Q: How does a small protein grip a site made of strands and loops, where exposed backbone, charges and greasy side chains all compete with water for partners? The target is a disease resistance protein from Gossypium (cotton), possibly just one domain of it.

Target sequence: MSWLILAPNLRDLVISWCPEMEEILSEEKLGEVADVIGISYPKPFLKLETLYLSCLPKLKSIYWDALPFPCLKLIHIGGCRELKKLPLNSNSAKGNLLSIEGSKDWWARVEWKNEATRDAFLPSFKLLY

Starting minibinder: QQYYMAIIRSGDGGEYYIAILDKDGNLVEAFPIPANENPELVRELRRLRRKYLRAAAREPDPDLRREKFEETARLFRRLLGEDLEEAYRELQ

Modelled complex:
């Protein structure tokens, strides 16, 4: 979804029932866009408040690196069985009242960069089912 | 060609939009929500709801089937302002 770099004021993103989607933003594809327009793209999601992902069975990646998410308030993950990595480090969404909604089984499958990052986000987890 | 759907909200206007994407994730079209002022869009959203409920019913894993039903109900409650029970009663 390379067009996301053209929407810097995006506050809410809801993606559902895209059965072939494997990634939301691709480093390779965004590199190709940057080459065409002759400038680097800004970091995405700088104003995003809601990231709502549901029924995405092949989704493996949101973003290839950690993002600051300075405005993020809600992450919802439902029916995304292949999504094991979140684009978060221990400084992501810092100071926000963040809610991360998902199933217990999904949360258990998340691969965290380290224990400190997991511990930073564990208080934000809300059981969805 | 198969299309994807996303819901977006920009800070500039504050309104929610349904974004229609092609299979490569390119923006094709966007519609404001709630969709009640566009009867053709409402009809297509109800058709999509039926399609997704049928797809969820075919899921053999009972836990994933339940998740798909619940996620579909949440999605179309936002898009149409209708819950699944009310829509189901209308089909009976």
């Amino acid at each position: 979804m390379s067009w996301l770099i053209l929407a810097p004021n995006l506050r809410d993103l809801v993606i559902s029932w895209c059965p072939e989607m494997e990634e939301i933003l691709s480093e390779e594809k965004l590199g190709e866009v940057a080459d065409v327009i002759g400038i680097s793209y800004p970091k995405p999601f700088l104003k995003l408040e809601t990231l709502y992902l549901s029924c995405l069975p092949k989704l493996k990646s949101i973003y290839w690196d950690a993002l600051p998410f300075p405005c993020l308030k809600l992450i919802h993950i439902g029916g995304c069985r292949e999504l094991k990595k979140l684009p978060l480090n221990s400084n992501s969404a810092k100071g926000n009242l963040l809610s991360i909604e998902g199933s217990k089984d999904w949360w258990a499958r998340v691969e965290w960069k380290n224990e400190a990052t997991r511990d930073a986000f564990l208080p934000s987890f809300k059981l969805l089912y | 060609q198969q299309y994807y759907m996303a819901i977006i909200r920009s800070g500039d206007g504050g309104e929610y939009y349904i974004a229609i994407l092609d299979k490569d994730g390119n923006l094709v079209e966007a519609f404001p929500i709630p969709a009640n002022e566009n009867p053709e869009l409402v009809r297509e959203l109800r058709r999509l709801r039926r399609k997704y409920l049928r797809a969820a019913a075919r899921e053999p894993d009972p836990d994933l089937r339940r998740e798909k039903f619940e996620e579909t109900a949440r999605l179309f409650r936002r898009l149409l302002g209708e819950d699944l029970e009310e829509a189901y009663r209308e089909l009976q």

A: It must replace the water it displaces with suitable contacts, and the starting design has no reliable predicted binding position. Every structure and effect on binding here is computed, not measured.

Q: Each trial mutates the binder's best design so far and is compared with it. Tell me if Met5Ile/Tyr52Phe compromises binding.

A: It doesn't; predicted binding strengthens, and the pair is kept. The binder now settles into place. Ile5, in its first strand, brushes target Val14, Ile15 and Ser16, while Phe52, in its first helix, rests against target Trp17. Isoleucine suits strands and phenylalanine offers a wholly nonpolar ring, so either could be responsible.

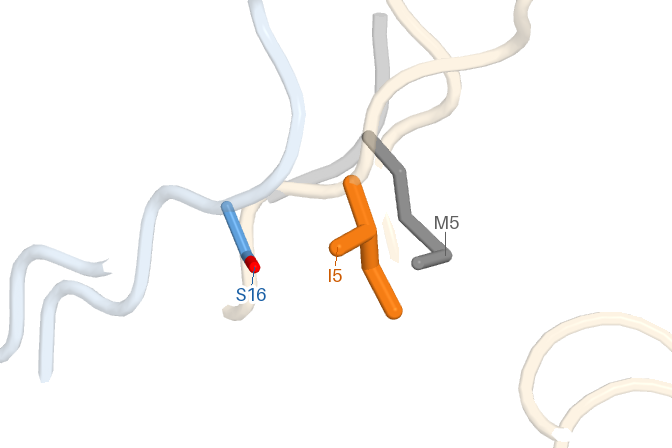
Met5Ile beside target Ser16, with the old side chain gray, the new one orange and target residues blue. Each close-up shows one of several predicted models, with close polar atoms joined by dashes; the text follows the consensus of the predictions, so the two can differ.

Q: How does Ala6Val/Leu53Met/Asp63Glu/Arg74Ile alter the way the binder recognises the target?

A: Predicted recognition improves, and all four carry forward. Ala6 only grazed target Val14, whereas the larger Val6 packs against Ile15. In the second helix, Ile74 trades arginine's contact with target Leu128 for Tyr129, and Glu63 skims target Arg81. Met53 makes no lasting contact. Binder Glu71 also gains hydrogen bonds to target Ser54 and Tyr129, so the credit can't be divided.

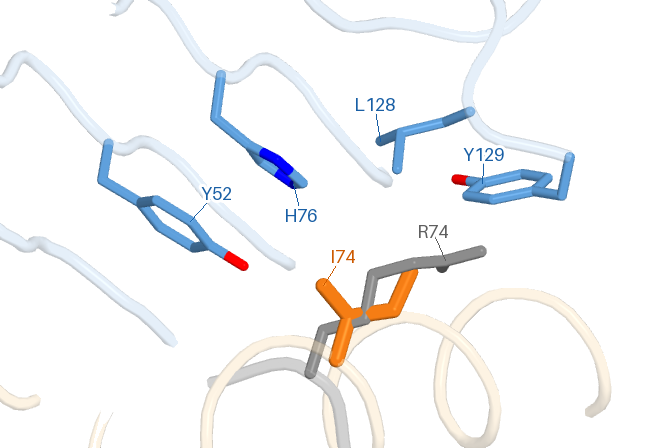
Arg74Ile with target Tyr52, His76, Leu128 and Tyr129.

Q: Is binding gained or reduced with Ala56Tyr/Tyr88Trp?

A: Greatly reduced in the prediction, with no dependable placement left. Binder Ala56 lay against target Trp17, while Tyr88, in the third helix, had no lasting contact. A bulky ring may not fit where a methyl group sat, though Trp88 could also disturb the binder's fold.

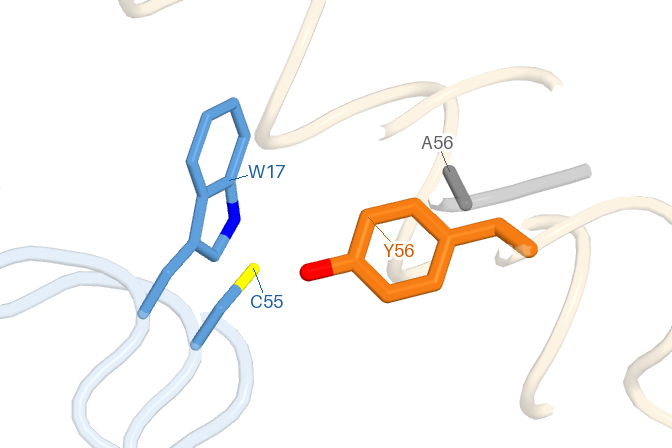
Ala56Tyr with target Trp17 and Cys55.

Q: Is the Ile8Lys/Arg9Lys version a better binder than the best design so far?

A: No, they're predicted to be on par, and the pair isn't adopted. In the first strand, Lys8 still touches target Leu10 but loses Leu4. Lys9 gives up arginine's salt bridge to target Asp12, and several backbone hydrogen bonds between the chains disappear. The contacts don't explain why this costs so little.

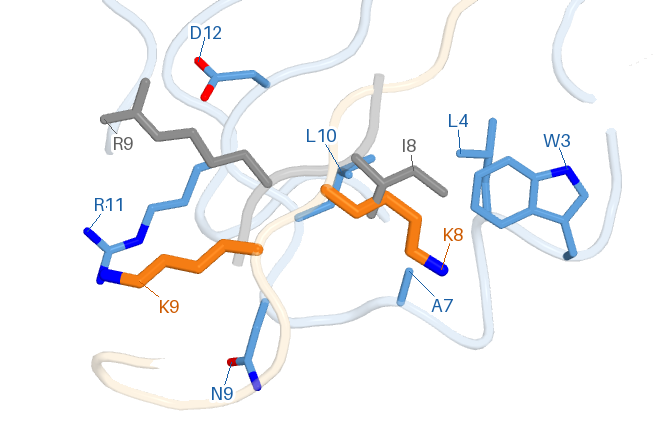
Ile8Lys/Arg9Lys with target Trp3, Leu4, Leu10, Arg11 and Asp12 among the residues drawn.

Q: Would Glu71Leu/Leu84Ala likely compromise the binder's hold?

A: Yes, the predicted hold weakens sharply, and the binder no longer docks convincingly. Binder Glu71 hydrogen-bonded to target Ser54, His76 and Tyr129, which leucine's side chain cannot do. Stranding those polar partners is a plausible cause, although trimming Leu84, which had no steady target contact, might loosen the fold.

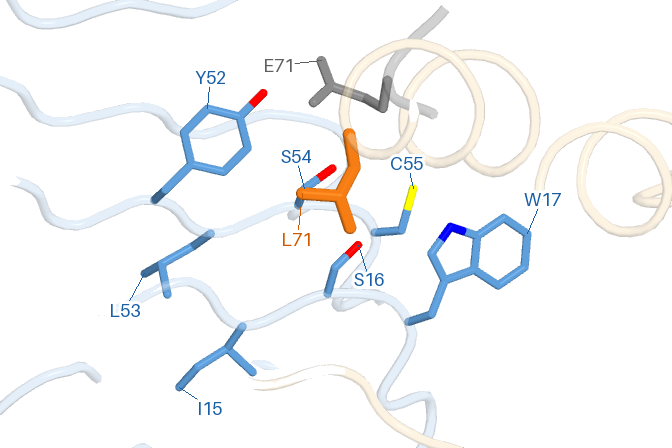
Glu71Leu laid onto the earlier design's pose, near target Trp17, Tyr52, Ser54 and Cys55.

Q: Tell me if Lys68Tyr/Asp83Lys compromises binding.

A: No, binding is predicted to strengthen, and both stay. In the second helix, Lys68 lay against target Trp17 and Cys55; Tyr68 keeps those contacts and reaches Gly79. A broad ring may cover this patch better than a flexible charged chain. Binder loop position 83 has no steady contact either way, though its charge reversal could contribute.

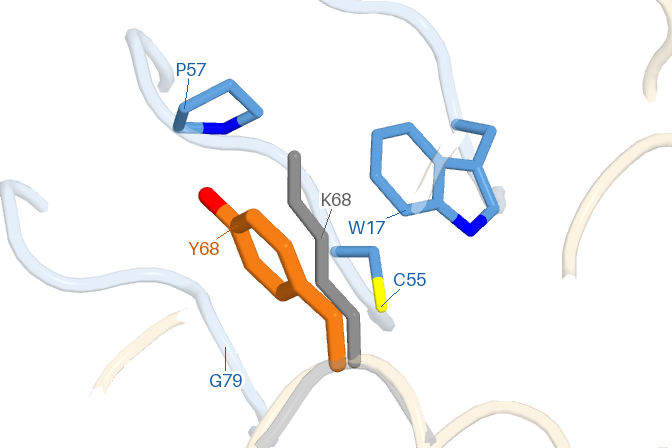
Lys68Tyr with target Trp17, Cys55, Pro57 and Gly79.

Q: How does Ser10Leu/Ile74Arg alter recognition?

A: Predicted recognition worsens greatly. At the end of the first strand, Leu10 packs against target Asn9 and Leu10, where serine only grazed Asn9 and Arg11. But Arg74 merely skims target Tyr52 and Tyr129, losing isoleucine's packing on Tyr129, and binder Ala55 and Leu64 lose target Trp17 and Arg81. Restoring arginine may unsettle the helices.

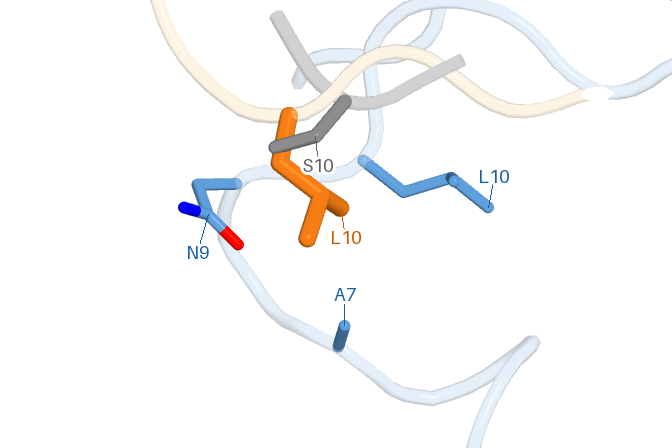
Ser10Leu with target Ala7, Asn9 and Leu10.

Q: Is binding gained or reduced with Tyr68Ile/Glu71Ser?

A: Neither; predicted binding is about the same, so Tyr68 and Glu71 remain. Ile68 retains only target Cys55. Ser71 loses target Tyr129 but still hydrogen-bonds to Ser54 and His76, and adds a backbone-mediated bond with Tyr52. Position 71 may need hydrogen bonding more than charge, and new contacts from binder Arg66 and Glu67 may offset the losses.

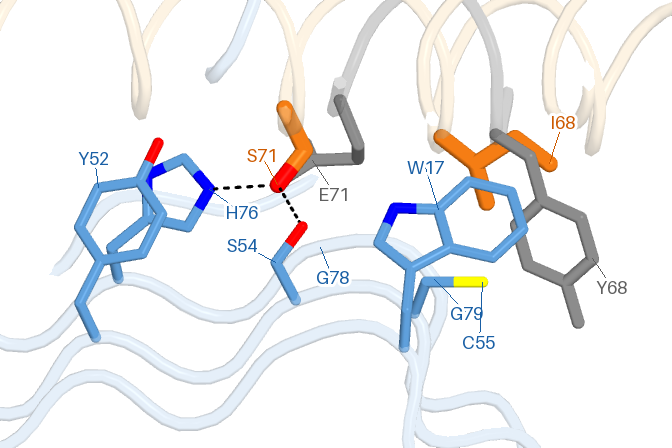
Tyr68Ile/Glu71Ser with target Trp17, Tyr52, Ser54, Cys55, His76, Gly78 and Gly79.

Q: Does Ser10Leu/Ala55Arg/Arg78Met make a better binder?

A: Yes, it's the better binder by prediction, and all three are kept. Binder Leu10 again meets target Asn9 and Leu10, which points to Arg74 as the earlier trouble. Arg55, in the first helix, packs on target Trp17 as alanine did. Met78, in the second, gives up a salt bridge to target Glu101 and brushes Val14. Binder Arg9 also gains a salt bridge to target Glu49.

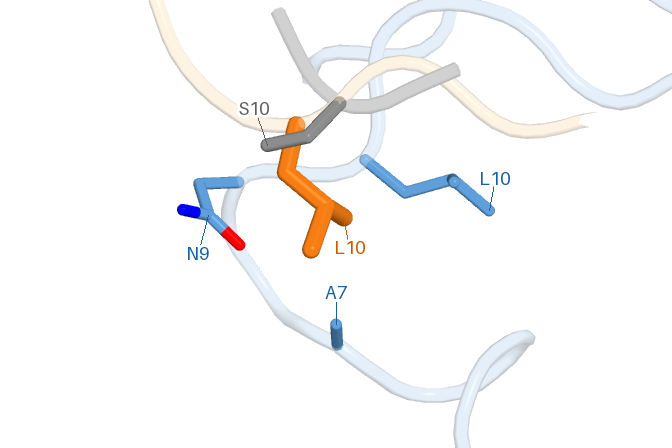
Ser10Leu beside target Ala7, Asn9 and Leu10.

Q: Would Tyr4Met/Arg9Lys/Asp61Glu likely compromise the hold?

A: Yes, a weaker hold is predicted. Met4, in the first strand, preserves the contact with target Cys18, and Glu61, in a loop, preserves the salt bridge to target Arg81. Lys9 keeps its backbone hydrogen bonds but loses the salt bridges to target Asp12 and Glu49, leaving its charge near Arg11. That makes it the likeliest culprit.

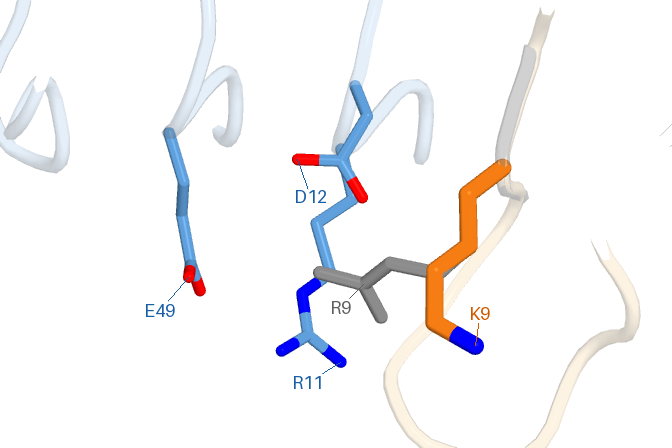
Arg9Lys with target Arg11, Asp12 and Glu49.

Q: Tell me if Tyr4Asp/Arg9Ile compromises binding.

A: Yes, predicted binding suffers. Asp4 still touches target Cys18. Ile9 only packs against target Asp12, losing both salt bridges and the backbone bonds to Arg11 and Asp12, and binder Tyr16 loses its hydrogen bond to Asp12 too. A hydrocarbon seems a poor partner for these acids, though Asp4 may share the blame.

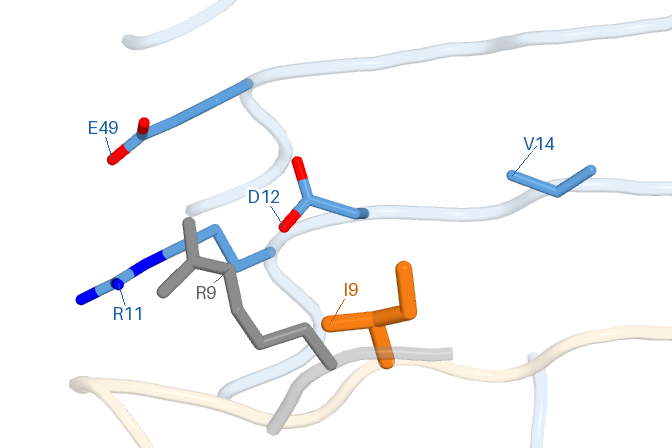
Arg9Ile with target Arg11, Asp12, Val14 and Glu49.

Q: How does Arg9Lys alone alter recognition?

A: Recognition worsens in the prediction, this time from one mutation. The backbone bonds survive, but the salt bridges to target Asp12 and Glu49 go. Arginine's broad guanidinium group can probably span both acids where lysine's single amine does not. The Glu49 bridge was absent when Ile8Lys/Arg9Lys came out level, which may explain the difference.

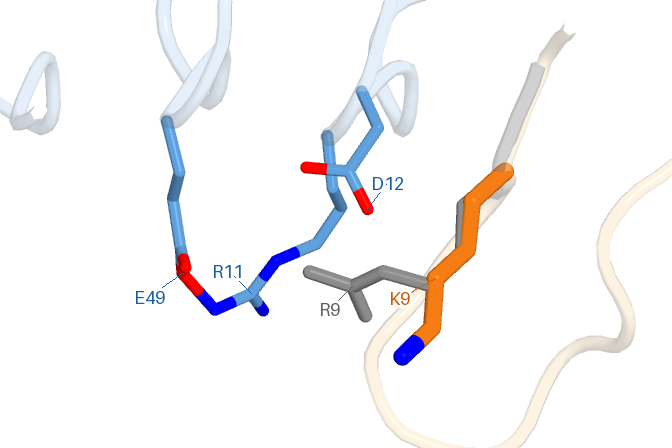
Arg9Lys alone, beside target Arg11, Asp12 and Glu49.

Q: Is binding gained or reduced with Arg55Gln/Tyr68Arg?

A: Predicted binding is greatly reduced. Gln55 still lies on target Trp17, and Arg68 keeps Trp17 and Cys55 but loses Gly79. Binder Ile8 and Leu10 also lose target Leu4 and Asn9. A charged chain may suit position 68 less than a nonpolar surface, but these modest contact changes don't explain so large a drop.

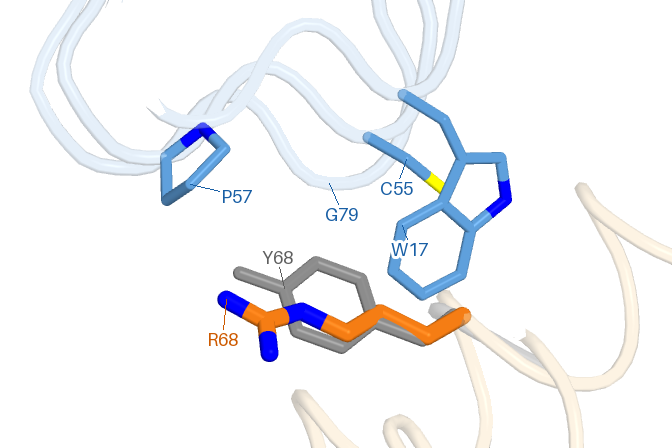
Tyr68Arg with target Trp17, Cys55, Pro57 and Gly79.

Q: Is the Phe52His/Leu64Gln/Glu71Gln version a better binder?

A: No, it's predicted to be poorer. His52 still meets target Trp17. Gln64, in the second helix, swaps packing on target Gly79 for a hydrogen bond to its backbone. Gln71 keeps the hydrogen bonds to target His76 and Tyr129 but no longer packs on Tyr129. Binder Asp61 loses its salt bridge to target Arg81. Making nonpolar positions 52 and 64 polar may contribute.

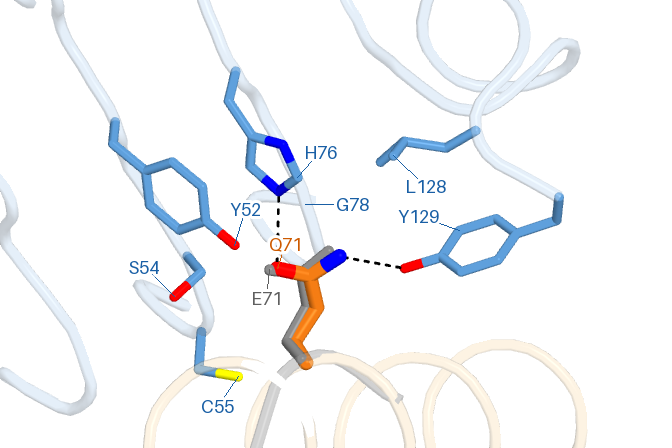
Glu71Gln with target Ser54, Cys55, His76, Gly78 and Tyr129 among the residues drawn.

Q: Would Leu64Tyr/Arg66Gly likely compromise the hold?

A: Yes, the modelled hold loosens. Tyr64 stays against target Arg81 and hydrogen-bonds to Arg109, but loses Gly79, and the bridge from binder Asp61 to Arg81 vanishes again. Gly66 drops a faint contact with target Tyr129. Leucine may fit better beside that bridge, and glycine tends to destabilise a helix.

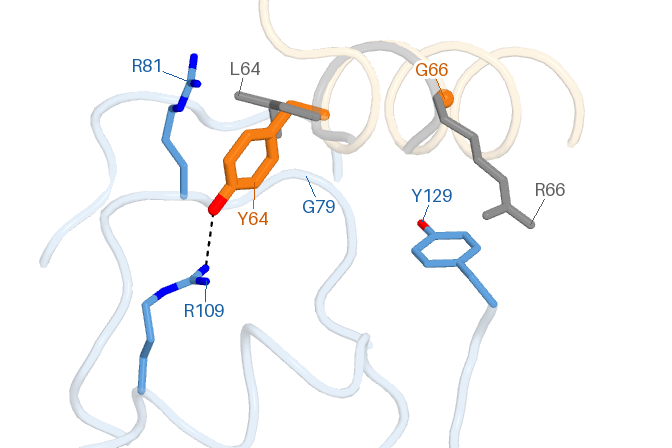
Leu64Tyr/Arg66Gly with target Gly79, Arg81, Arg109 and Tyr129.

Q: Tell me if Leu21Phe compromises binding.

A: It doesn't; predicted binding strengthens, and Phe21 is kept. In the second strand, leucine grazed target Ser2, and phenylalanine only grazes Met1. However, binder Tyr4 gains packing on target Met1 and Trp17, and Ile5 on Ser16. The larger ring may act indirectly, by seating the first strand better.

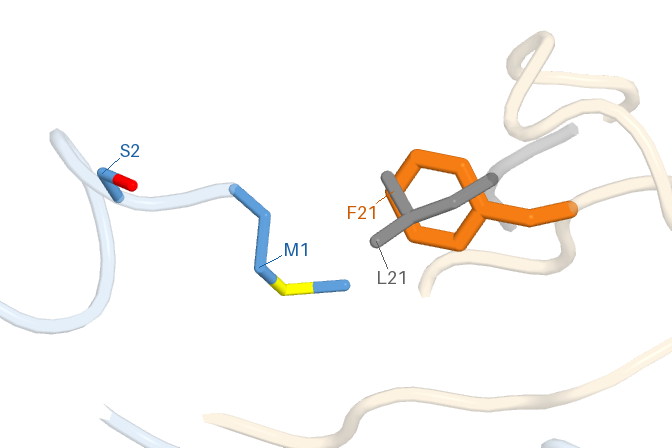
Leu21Phe with target Met1 and Ser2.

Q: How does Asp12Glu/Lys51Gln alter recognition?

A: Predicted recognition improves, and both are kept. In a binder loop, Asp12 scarcely reached target Arg11, whereas Glu12, one carbon longer, forms a salt bridge with it. Binder Val6 also regains packing on target Ile15. Position 51 has no lasting contact before or after, so the bridge is the likelier cause, though it isn't isolated.

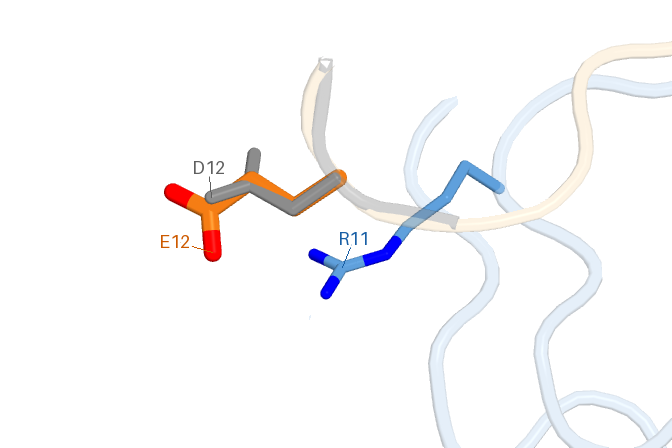
Asp12Glu with target Arg11.

Q: Which design is best overall?

A: That last one, which is predicted to bind far better than the start, with a confidently modelled interface.

Final sequence: QQYYIVIIRLGEGGEYYIAIFDKDGNLVEAFPIPANENPELVRELRRLRRQFMRRAAREPDPELRREYFEETAILFRMLLGEKLEEAYRELQ

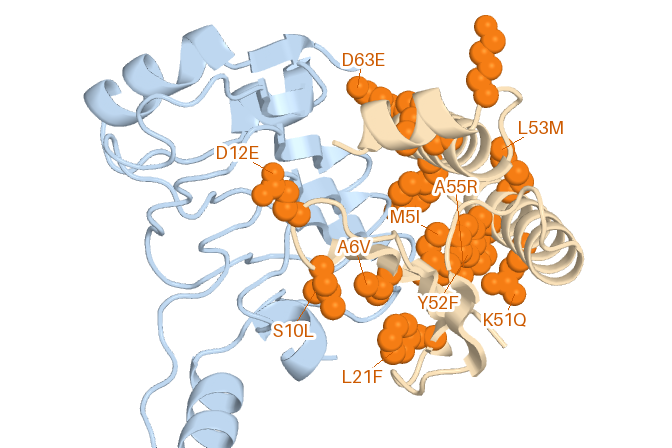
The whole final complex, with the target pale blue, the binder pale orange and side chains that differ from the start as orange spheres.

Q: What does this target want from a binder?

A: The predictions favor a strand that pairs with the target's backbone, through binder Ile5, Ile7, Arg9 and Gly11, with nonpolar Val6 and Leu10 packing alongside and Phe21 in support. Around it they favor matched charges: Arg9 facing target Asp12 and Glu49, and Glu12 facing target Arg11. The single mutations support Arg9 and Phe21 directly; the rest is inferred from grouped ones.

On the helices, they favor surrounding target Trp17 with aromatic Phe52 and Tyr68, a small Ala56 and the long chain of Arg55. Position 71 appears to need a hydrogen-bonding side chain for target Ser54 and His76, with glutamate also reaching Tyr129. Leu64 and an acid at position 61 suit target Arg81.

Designs fare worse in the predictions with lysine or isoleucine at binder position 9 once both salt bridges are available, bulk at 56, leucine at 71, arginine at 68 or 74, glutamine or tyrosine at 64, and glycine at 66, so these are the choices to avoid.